The target was a DUF1652 domain-containing protein from Pseudomonas, possibly a single domain of the full protein. Its binding site combined a patch of β-strands with neighboring loops, and the binder was a 120-residue nanobody.

Target sequence: MAGYGLSSLEIKALLERVFLPDLCRCISRDNDNMDLTLISAEDPSVYVRVPGISLRSLDSSRAIADLVAQVKGLLVARKEAVGLDLPRKMKK

Starting nanobody sequence: EVQLAESGGGLVEPGGSLRLSCAASGRLSSDAFLGWGRQAPGKQRELVATITSDGNAVYVDSVKGRFTISRDNAKNTVYLQMNSLKPEDTAVYYCNAQYDSGRDGEKESWGQGTQVTVSS

Folding the sequences together gives this model.
């Protein structure tokens, strides 16, 4: 079945697979917004939450790849902050 | 609201094993993450293991190779098999659920906890 965009369920399934072995949970807040939590495969206490992602903006493989790269970067920054015993926020 | 009931805690000698169980009741979405956290005296509660409905699991380094999380989706039950227990594993263990509550978005629920004590 093909539509004009991915459903929230289809986007959730794609993101959950793409982030493995890190665990991704995506929650649709309405027909265009979702919240994303990415949990580190190395330590479930190390995670990031990204609210307010527009589902309509995820209408291409490039858009999804850009989101994935951005969220992975946030998780790396979080791991570095915890490992250096720095404040949670990377920028003052 | 999801309610979580833990069982299986107790006193065990170092090197011993325990199996924790947690039954989830209420409306738990099929995509819920189930997990276990623990809180040692004087420390913050932290997740030690999380498992997806598809069986993908992650662990904190201190328990990898010793603890195994599993779930039975038909029973909405999550288990933590704890082997090779050490005194530093002594804590109250809490069941955790992260789930989509529909229109209210993501919810996180914790159980009341079960004490695990590893005698030194």
């Amino acid at each position: 079945m093909a539509g004009y965009g991915l459903s929230s369920l289809e986007i959730k399934a794609l993101l959950e697979r793409v982030f493995l072995p890190d665990l991704c949970r995506c929650i649709s807040r309405d027909n265009d917004n979702m919240d994303l939590t990415l949990i580190s495969a190395e330590d479930p206490s190390v995670y990031v939450r990204v609210p307010g992602i527009s589902l309509r903006s995820l209408d291409s493989s490039r858009a999804i790849a850009d989101l994935v790269a951005q969220v992975k970067g946030l998780l790396v920054a979080r791991k570095e902050a915890v490992g250096l015993d720095l404040p949670r926020k990377m920028k003052k | 609201e999801v309610q979580l009931a833990e069982s299986g805690g107790g006193l065990v000698e170092p090197g011993g094993s325990l199996r924790l169980s947690c039954a989830a009741s209420g409306r738990l979405s099929s995509d819920a993450f189930l997990g276990w956290g623990r809180q040692a005296p004087g420390k913050q509660r932290e997740l030690v293991a999380t498992i997806t409905s598809d069986g993908n699991a992650v662990y904190v380094d201190s328990v990898k190779g010793r603890f195994t999380i599993s779930r039975d989706n038909a029973k909405n039950t999550v288990y933590l098999q704890m082997n090779s227990l050490k005194p530093e594993d002594t804590a109250v263990y809490y069941c955790n659920a992260q789930y989509d509550s529909g229109r209210d978005g993501e919810k996180e629920s914790w159980g009341q906890g079960t004490q695990v004590t590893v005698s030194s």

Residues were numbered sequentially along each chain, without an antibody numbering scheme. The target's strands presented L23, R25, I27, R29, D35, T37, I39, Y47 and R49, and its loops included L20, P21 and the stretch from S40 to S45. All structures, and all gains or losses in binding, were computed rather than measured. Mutations were always made in the nanobody.

## Design 1: D31V/T52I

In the starting nanobody, D31 of CDR1 formed a salt bridge with target R25, and T52 of CDR2 rested against target L23. The double mutant ranked lower than the start. It could not be placed reliably on the target, so its contacts were unknown. Valine cannot pair with arginine, which may have mattered, but the bulkier I52 could also have been responsible.

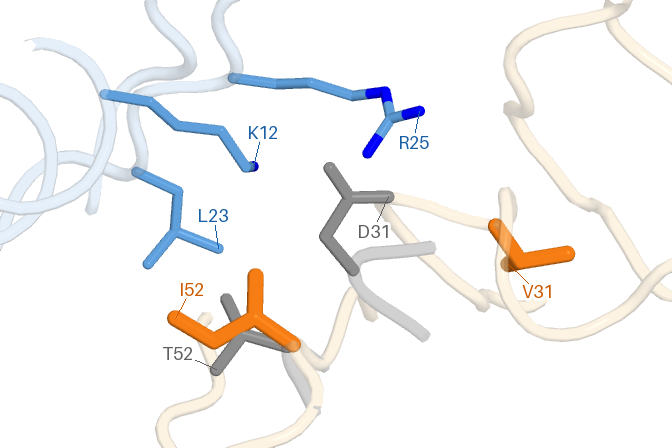
D31V/T52I overlaid on the earlier pose near target K12, L23 and R25, with old side chains gray, new ones orange and target residues blue. Dashes in these pictures mark polar contacts in a single prediction; the text counts only contacts that most of the models share.

## Design 2: T50V/N56R

Both positions lay in CDR2, where T50 packed against target L23 and N56 only grazed target L20 and L23. The calculation favored this pair, making it the best design so far. V50 reached target P44 as well as L23, while R56 lightly brushed L20, P21 and L23. Elsewhere, nanobody S29 and E108 gained hydrogen bonds to target R25 and Y47, respectively. Exchanging threonine's hydroxyl for a methyl plausibly suited the nonpolar patch, although neither mutation was tested alone.

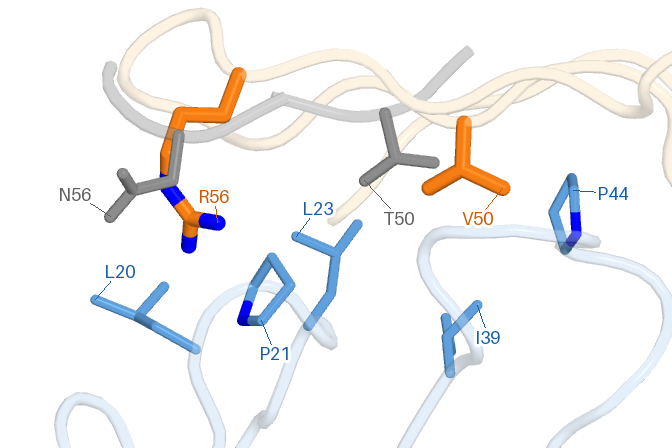
T50V/N56R with target L20, P21, L23, I39 and P44.

## Design 3: Y59T/G105A

Y59 of CDR2 skimmed the target loop from A41 to P44, and G105 of CDR3 had faint contact with target R29 and D35. This variant underperformed design 2 in silico. T59 had no stable contact with the target, A105 remained peripheral, and nanobody V60 gained packing against target P44. Losing the aromatic ring or glycine's flexibility may have been costly, but the contacts did not settle the cause.

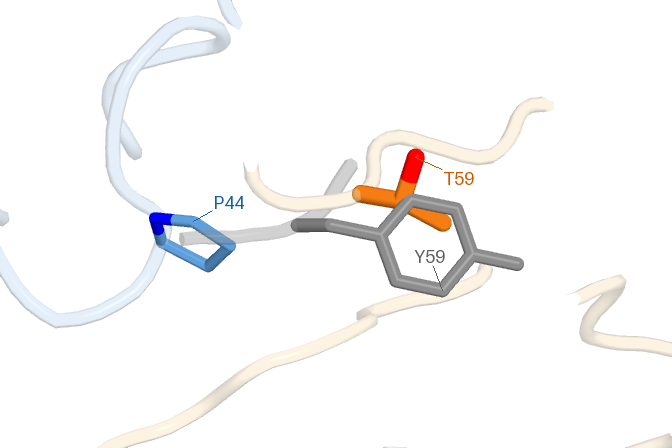
Y59T with target P44.

## Design 4: F33W/D100V/E106Y

F33 of CDR1 lay against target L23, R25 and I39. In CDR3, D100 packed against target I27, and E106 formed salt bridges with target R25 and R49. The triple mutant ranked far worse than design 2, and no dependable binding geometry emerged. Removing acidic groups beside an arginine-rich surface was a likely cause, though tryptophan may also have crowded the space occupied by F33.

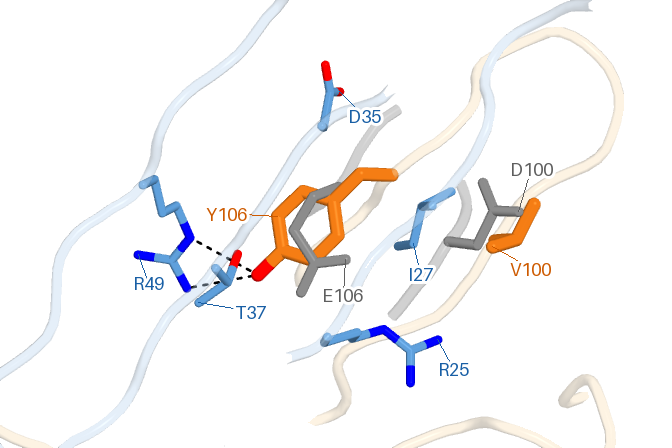
E106Y and D100V with target R25, I27, D35, T37 and R49.

## Design 5: A32D/Y59M

A32 of CDR1 made only marginal contact with target R25, as did Y59 with the target's A41–P44 loop. Relative to design 2, the combination was predicted to be harmful. D32 formed a salt bridge with R25, but nanobody D31 lost its own and lay near the like-charged target E16. The hydrogen bonds from nanobody S29 and E108 also disappeared, and M59 stayed peripheral. The added acid seemed to displace an existing interaction instead of supplementing it.

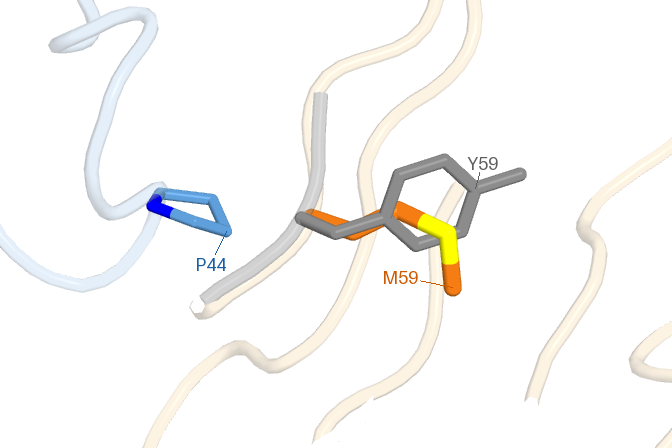
Y59M with target P44.

## Design 6: V58I/Q98M

V58 of CDR2 sat against target L23, A41 and P44, while Q98 of CDR3 hydrogen-bonded to target R49. This variant outperformed design 2 in silico and became the best design so far. I58 kept the same partners, and M98 packed against target I39 and Y47 and made a backbone hydrogen bond with R25.

Nanobody V60 and E108 gained packing against target P44 and Y47, respectively, and E106 gained a backbone hydrogen bond with target D35. Hydrogen bonds from nanobody S29 and L47 were lost. Fuller coverage of nonpolar surface probably outweighed those losses, though the credit could not be divided between the mutations.

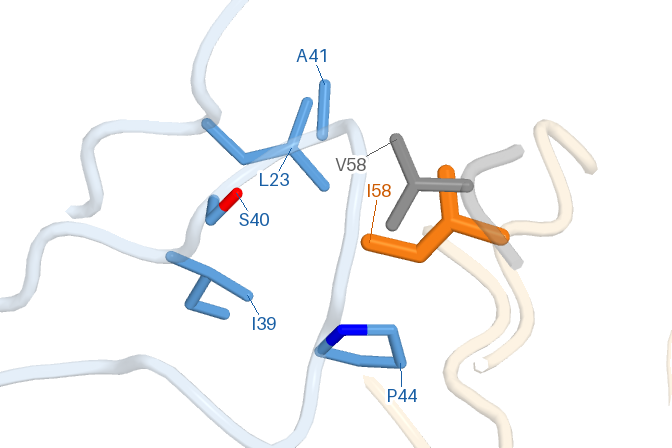
V58I with target L23, I39, S40, A41 and P44.

## Design 7: F33I/Y99L

F33 spanned target L23, R25 and I39, whereas Y99 of CDR3 scarcely reached R25. The calculation strongly disfavored the pair relative to design 6. The nanobody shifted on the target, and I33 retained R25 and I39 but lost L23. L99 made a backbone hydrogen bond with target R49, while nanobody D31 gave up its bonds to R25 and settled against I27. Isoleucine may have been too short to replace the ring, or Y99 may have supported the shape of CDR3.

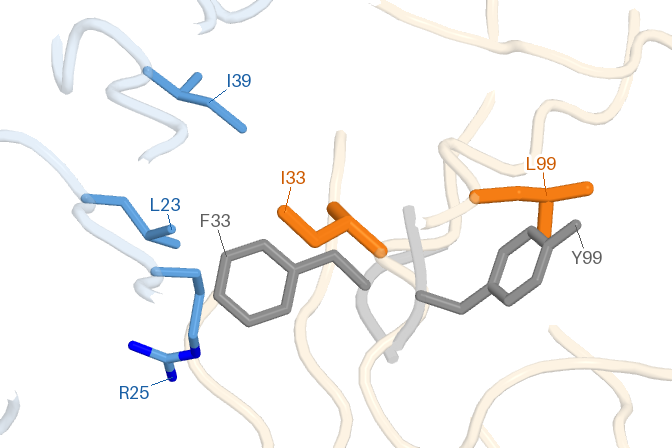
F33I/Y99L with target L23, R25 and I39.

## Design 8: Y99Q/E106H

In design 6, Y99 lay at the fringe of target R25. E106 formed a salt bridge with R25, packed against R25, I27 and D35, and made backbone hydrogen bonds with D35 and R49. The mutant ranked much lower than design 6 and yielded no trustworthy model of the complex. Histidine lacks the negative charge that complemented R25, a plausible explanation, although Y99 was removed at the same time.

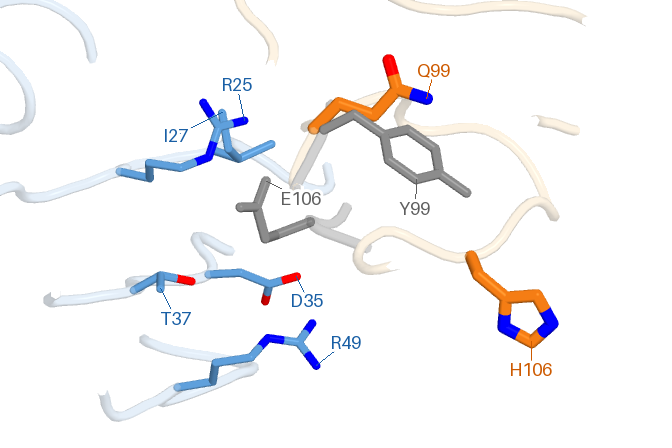
E106H and Y99Q overlaid on the earlier pose near target R25, I27, D35, T37 and R49.

## Design 9: D100I/E106S

These mutations replaced the CDR3 acids that contacted target I27 (D100) and paired with target R25 (E106). Compared with design 6, they were predicted to be very harmful, and the nanobody's placement was uncertain. Isoleucine might seem a natural partner for I27, but any benefit was apparently outweighed by the loss of negative charge near the target's arginines.

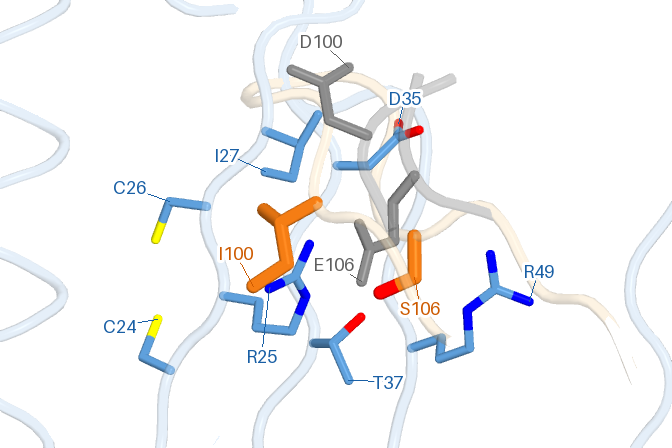
E106S and D100I overlaid on the earlier pose near target R25, I27, D35, T37 and R49.

## Design 10: Y99S/R103K/E108I

Within CDR3, Y99 and R103 made glancing contact with target R25 and R29, respectively, while E108 packed against and hydrogen-bonded to target Y47. This design fell far below design 6 in the ranking, with no convincing bound arrangement. An isoleucine side chain could not preserve the hydrogen bond to Y47. This was also another poor result without Y99, hinting at a structural role for that tyrosine.

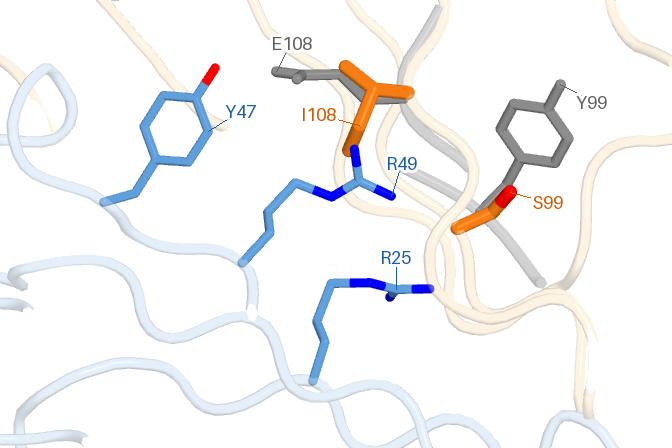
E108I and Y99S overlaid on the earlier pose near target R25, Y47 and R49.

## Design 11: S101G/G102S/E106D

In CDR3, S101 had no persistent target contact, G102 brushed target S28 and R29, and E106 paired with target R25. The set was predicted to be helpful and replaced design 6 as the best design so far. D106 formed salt bridges with both R25 and R49, added a hydrogen bond to T37, and kept the I27 packing and the backbone bonds with D35 and R49. Contacts at 101 and 102 were unchanged, while nanobody D31 lost its salt bridge with R25. The shorter acid probably fitted better between the arginines, although the other mutations may have adjusted the loop.

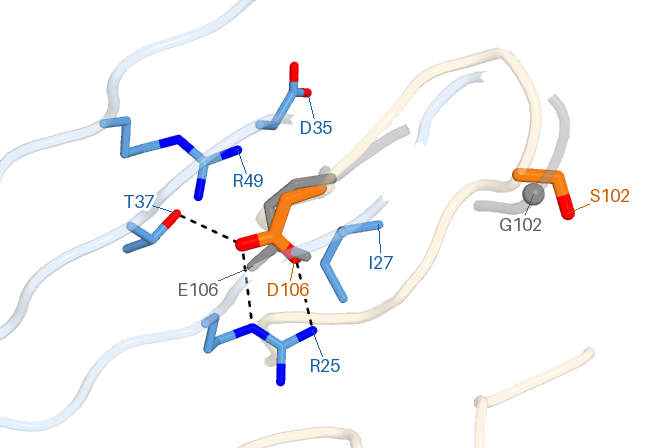
E106D and G102S with target R25, I27, D35, T37 and R49.

## Design 12: D104R/D106E

D104 of CDR3 lay loosely beside target R29 and D35, and D106 linked target R25, R49 and T37. The variant ranked worse than design 11. E106 kept the salt bridge with R25 but lost the one with R49 and the hydrogen bond to T37, although nanobody D31 paired with R25 again. R104 remained marginal. The longer acid appeared to fit less well, and a positive charge near R29 may have added to the cost.

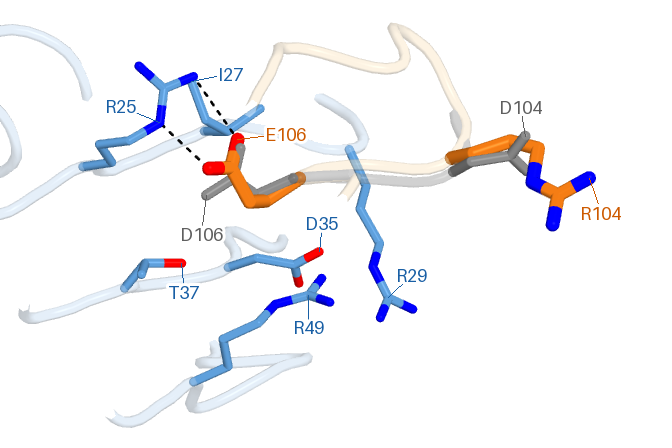
D106E and D104R with target R25, I27, R29, D35, T37 and R49.

## Design 13: T52N/D100Y/R103I

T52 and D100 rested against target L23 and I27, respectively, and R103 grazed target R29. These mutations were strongly disfavored by the calculation relative to design 11. Y100 packed against both I27 and R29, but N52 largely withdrew from L23, and I103 had no steady partner. Nanobody D31 gained packing against I27, while Q44, M98 and D106 lost theirs against target P87, R25 and I27, respectively. The large ring may have gained contact at the expense of the surrounding fit.

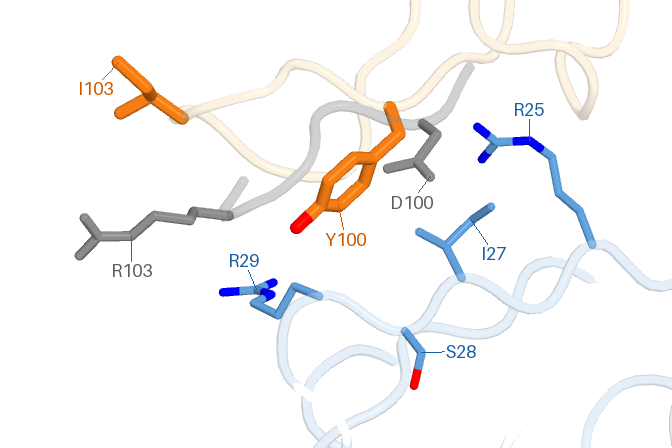
D100Y and R103I with target R25, I27, S28 and R29.

## Design 14: Y59F/D106E

Y59 lightly touched target E42 and P44, while D106 engaged target R25, R49 and T37. The mutant underperformed design 11 in silico. F59 remained peripheral, and E106 again lacked the R49 salt bridge and the T37 hydrogen bond. Nanobody T52 also lost its packing against target L23, and M98 its backbone bond with R25. Together with design 12, this suggested that aspartate was the better length at 106.

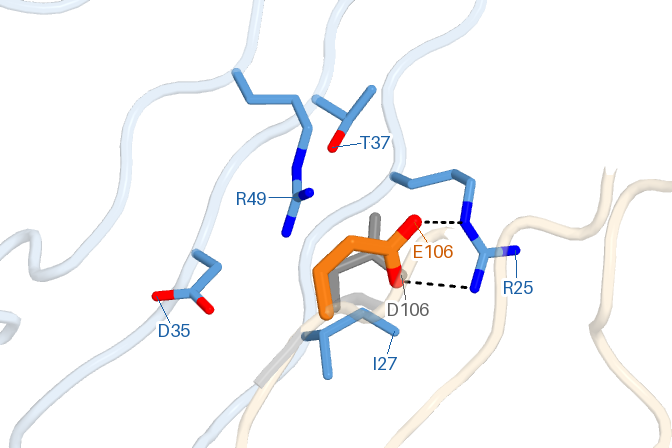
D106E with target R25, I27, D35, T37 and R49.

## Design 15: D31N/M98L

D31 and M98 each made a backbone hydrogen bond with target R25, and M98 also packed against R25, I39 and Y47. The pair ranked far lower than design 11. L98 kept the backbone bond but packed only against I39, and N31 merely leaned on R25. Nanobody D100 gained a salt bridge with target R29, but Q44, L47 and D106 lost packing. Branched leucine may have lacked methionine's reach, though the charge removed at 31 could also have contributed.

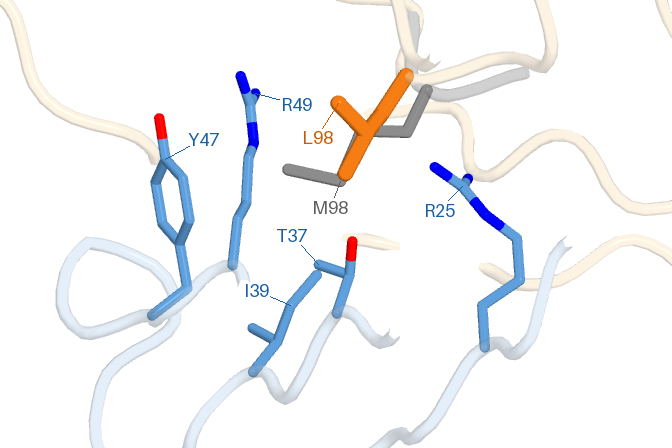
M98L with target R25, T37, I39, Y47 and R49.

## Design 16: R103D/D106Q

R103 sat at the edge of target R29, and D106 paired with target R25 and R49. Against design 11, the change was predicted to be markedly harmful. Q106 hydrogen-bonded to T37 and packed against D35, but lost the salt bridges and backbone bonds. D103 formed no salt bridge with R29, although nanobody D31 regained one with R25. A neutral amide was probably a poor substitute for the acid at 106.

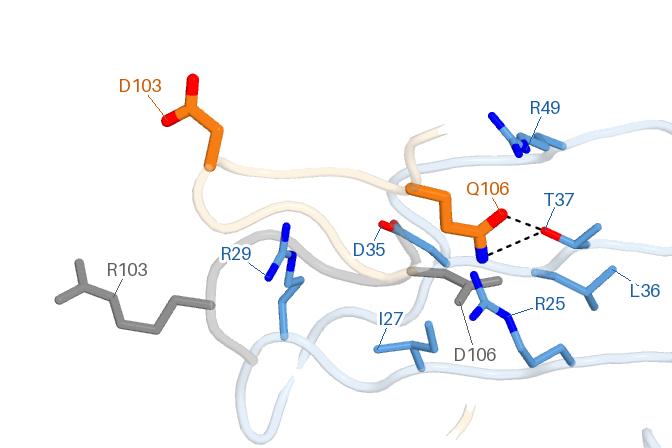
D106Q and R103D with target R25, I27, R29, D35, T37 and R49.

## Final design and target preferences

Design 11 was the best overall, carrying T50V/N56R/V58I/Q98M/S101G/G102S/E106D. It ranked far better than the start, and its interface was predicted with confidence.

Final nanobody sequence: EVQLAESGGGLVEPGGSLRLSCAASGRLSSDAFLGWGRQAPGKQRELVAVITSDGRAIYVDSVKGRFTISRDNAKNTVYLQMNSLKPEDTAVYYCNAMYDGSRDGDKESWGQGTQVTVSS

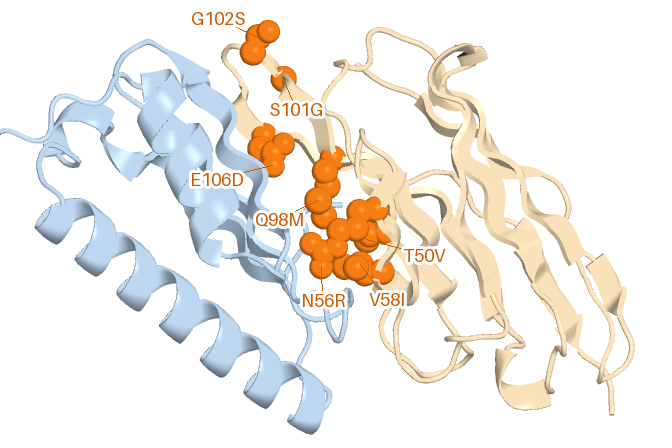
The final complex, with the target pale blue, the nanobody pale orange and side chains that differ from the start shown as orange spheres.

The predictions favored nonpolar cover over target L23, I39, P44 and Y47. Nanobody F33, V50, T52 and I58 supplied much of it, helped by framework L47 and V60, while the long, flexible M98 spanned target R25, I39 and Y47. At the edges, nanobody R56 packed against target L23 and hydrogen-bonded to the P21 backbone, and E108 hydrogen-bonded to target Y47. On the charged part of the site, the predictions favored a short acid at nanobody position 106, reaching target R25, R49 and T37. Glutamate there accompanied lower rankings than aspartate, and non-acidic residues accompanied much lower ones.

The calculations also argued against hydrophobic replacements for nanobody D100, an extra acid at 32, and the tested substitutions of D31, F33 and T52. Every design that replaced Y59, Y99 or R103 ranked lower despite their sparse contacts, so these residues were not evidently free to vary. Because mutations were always made in groups, each single-position preference remained an inference.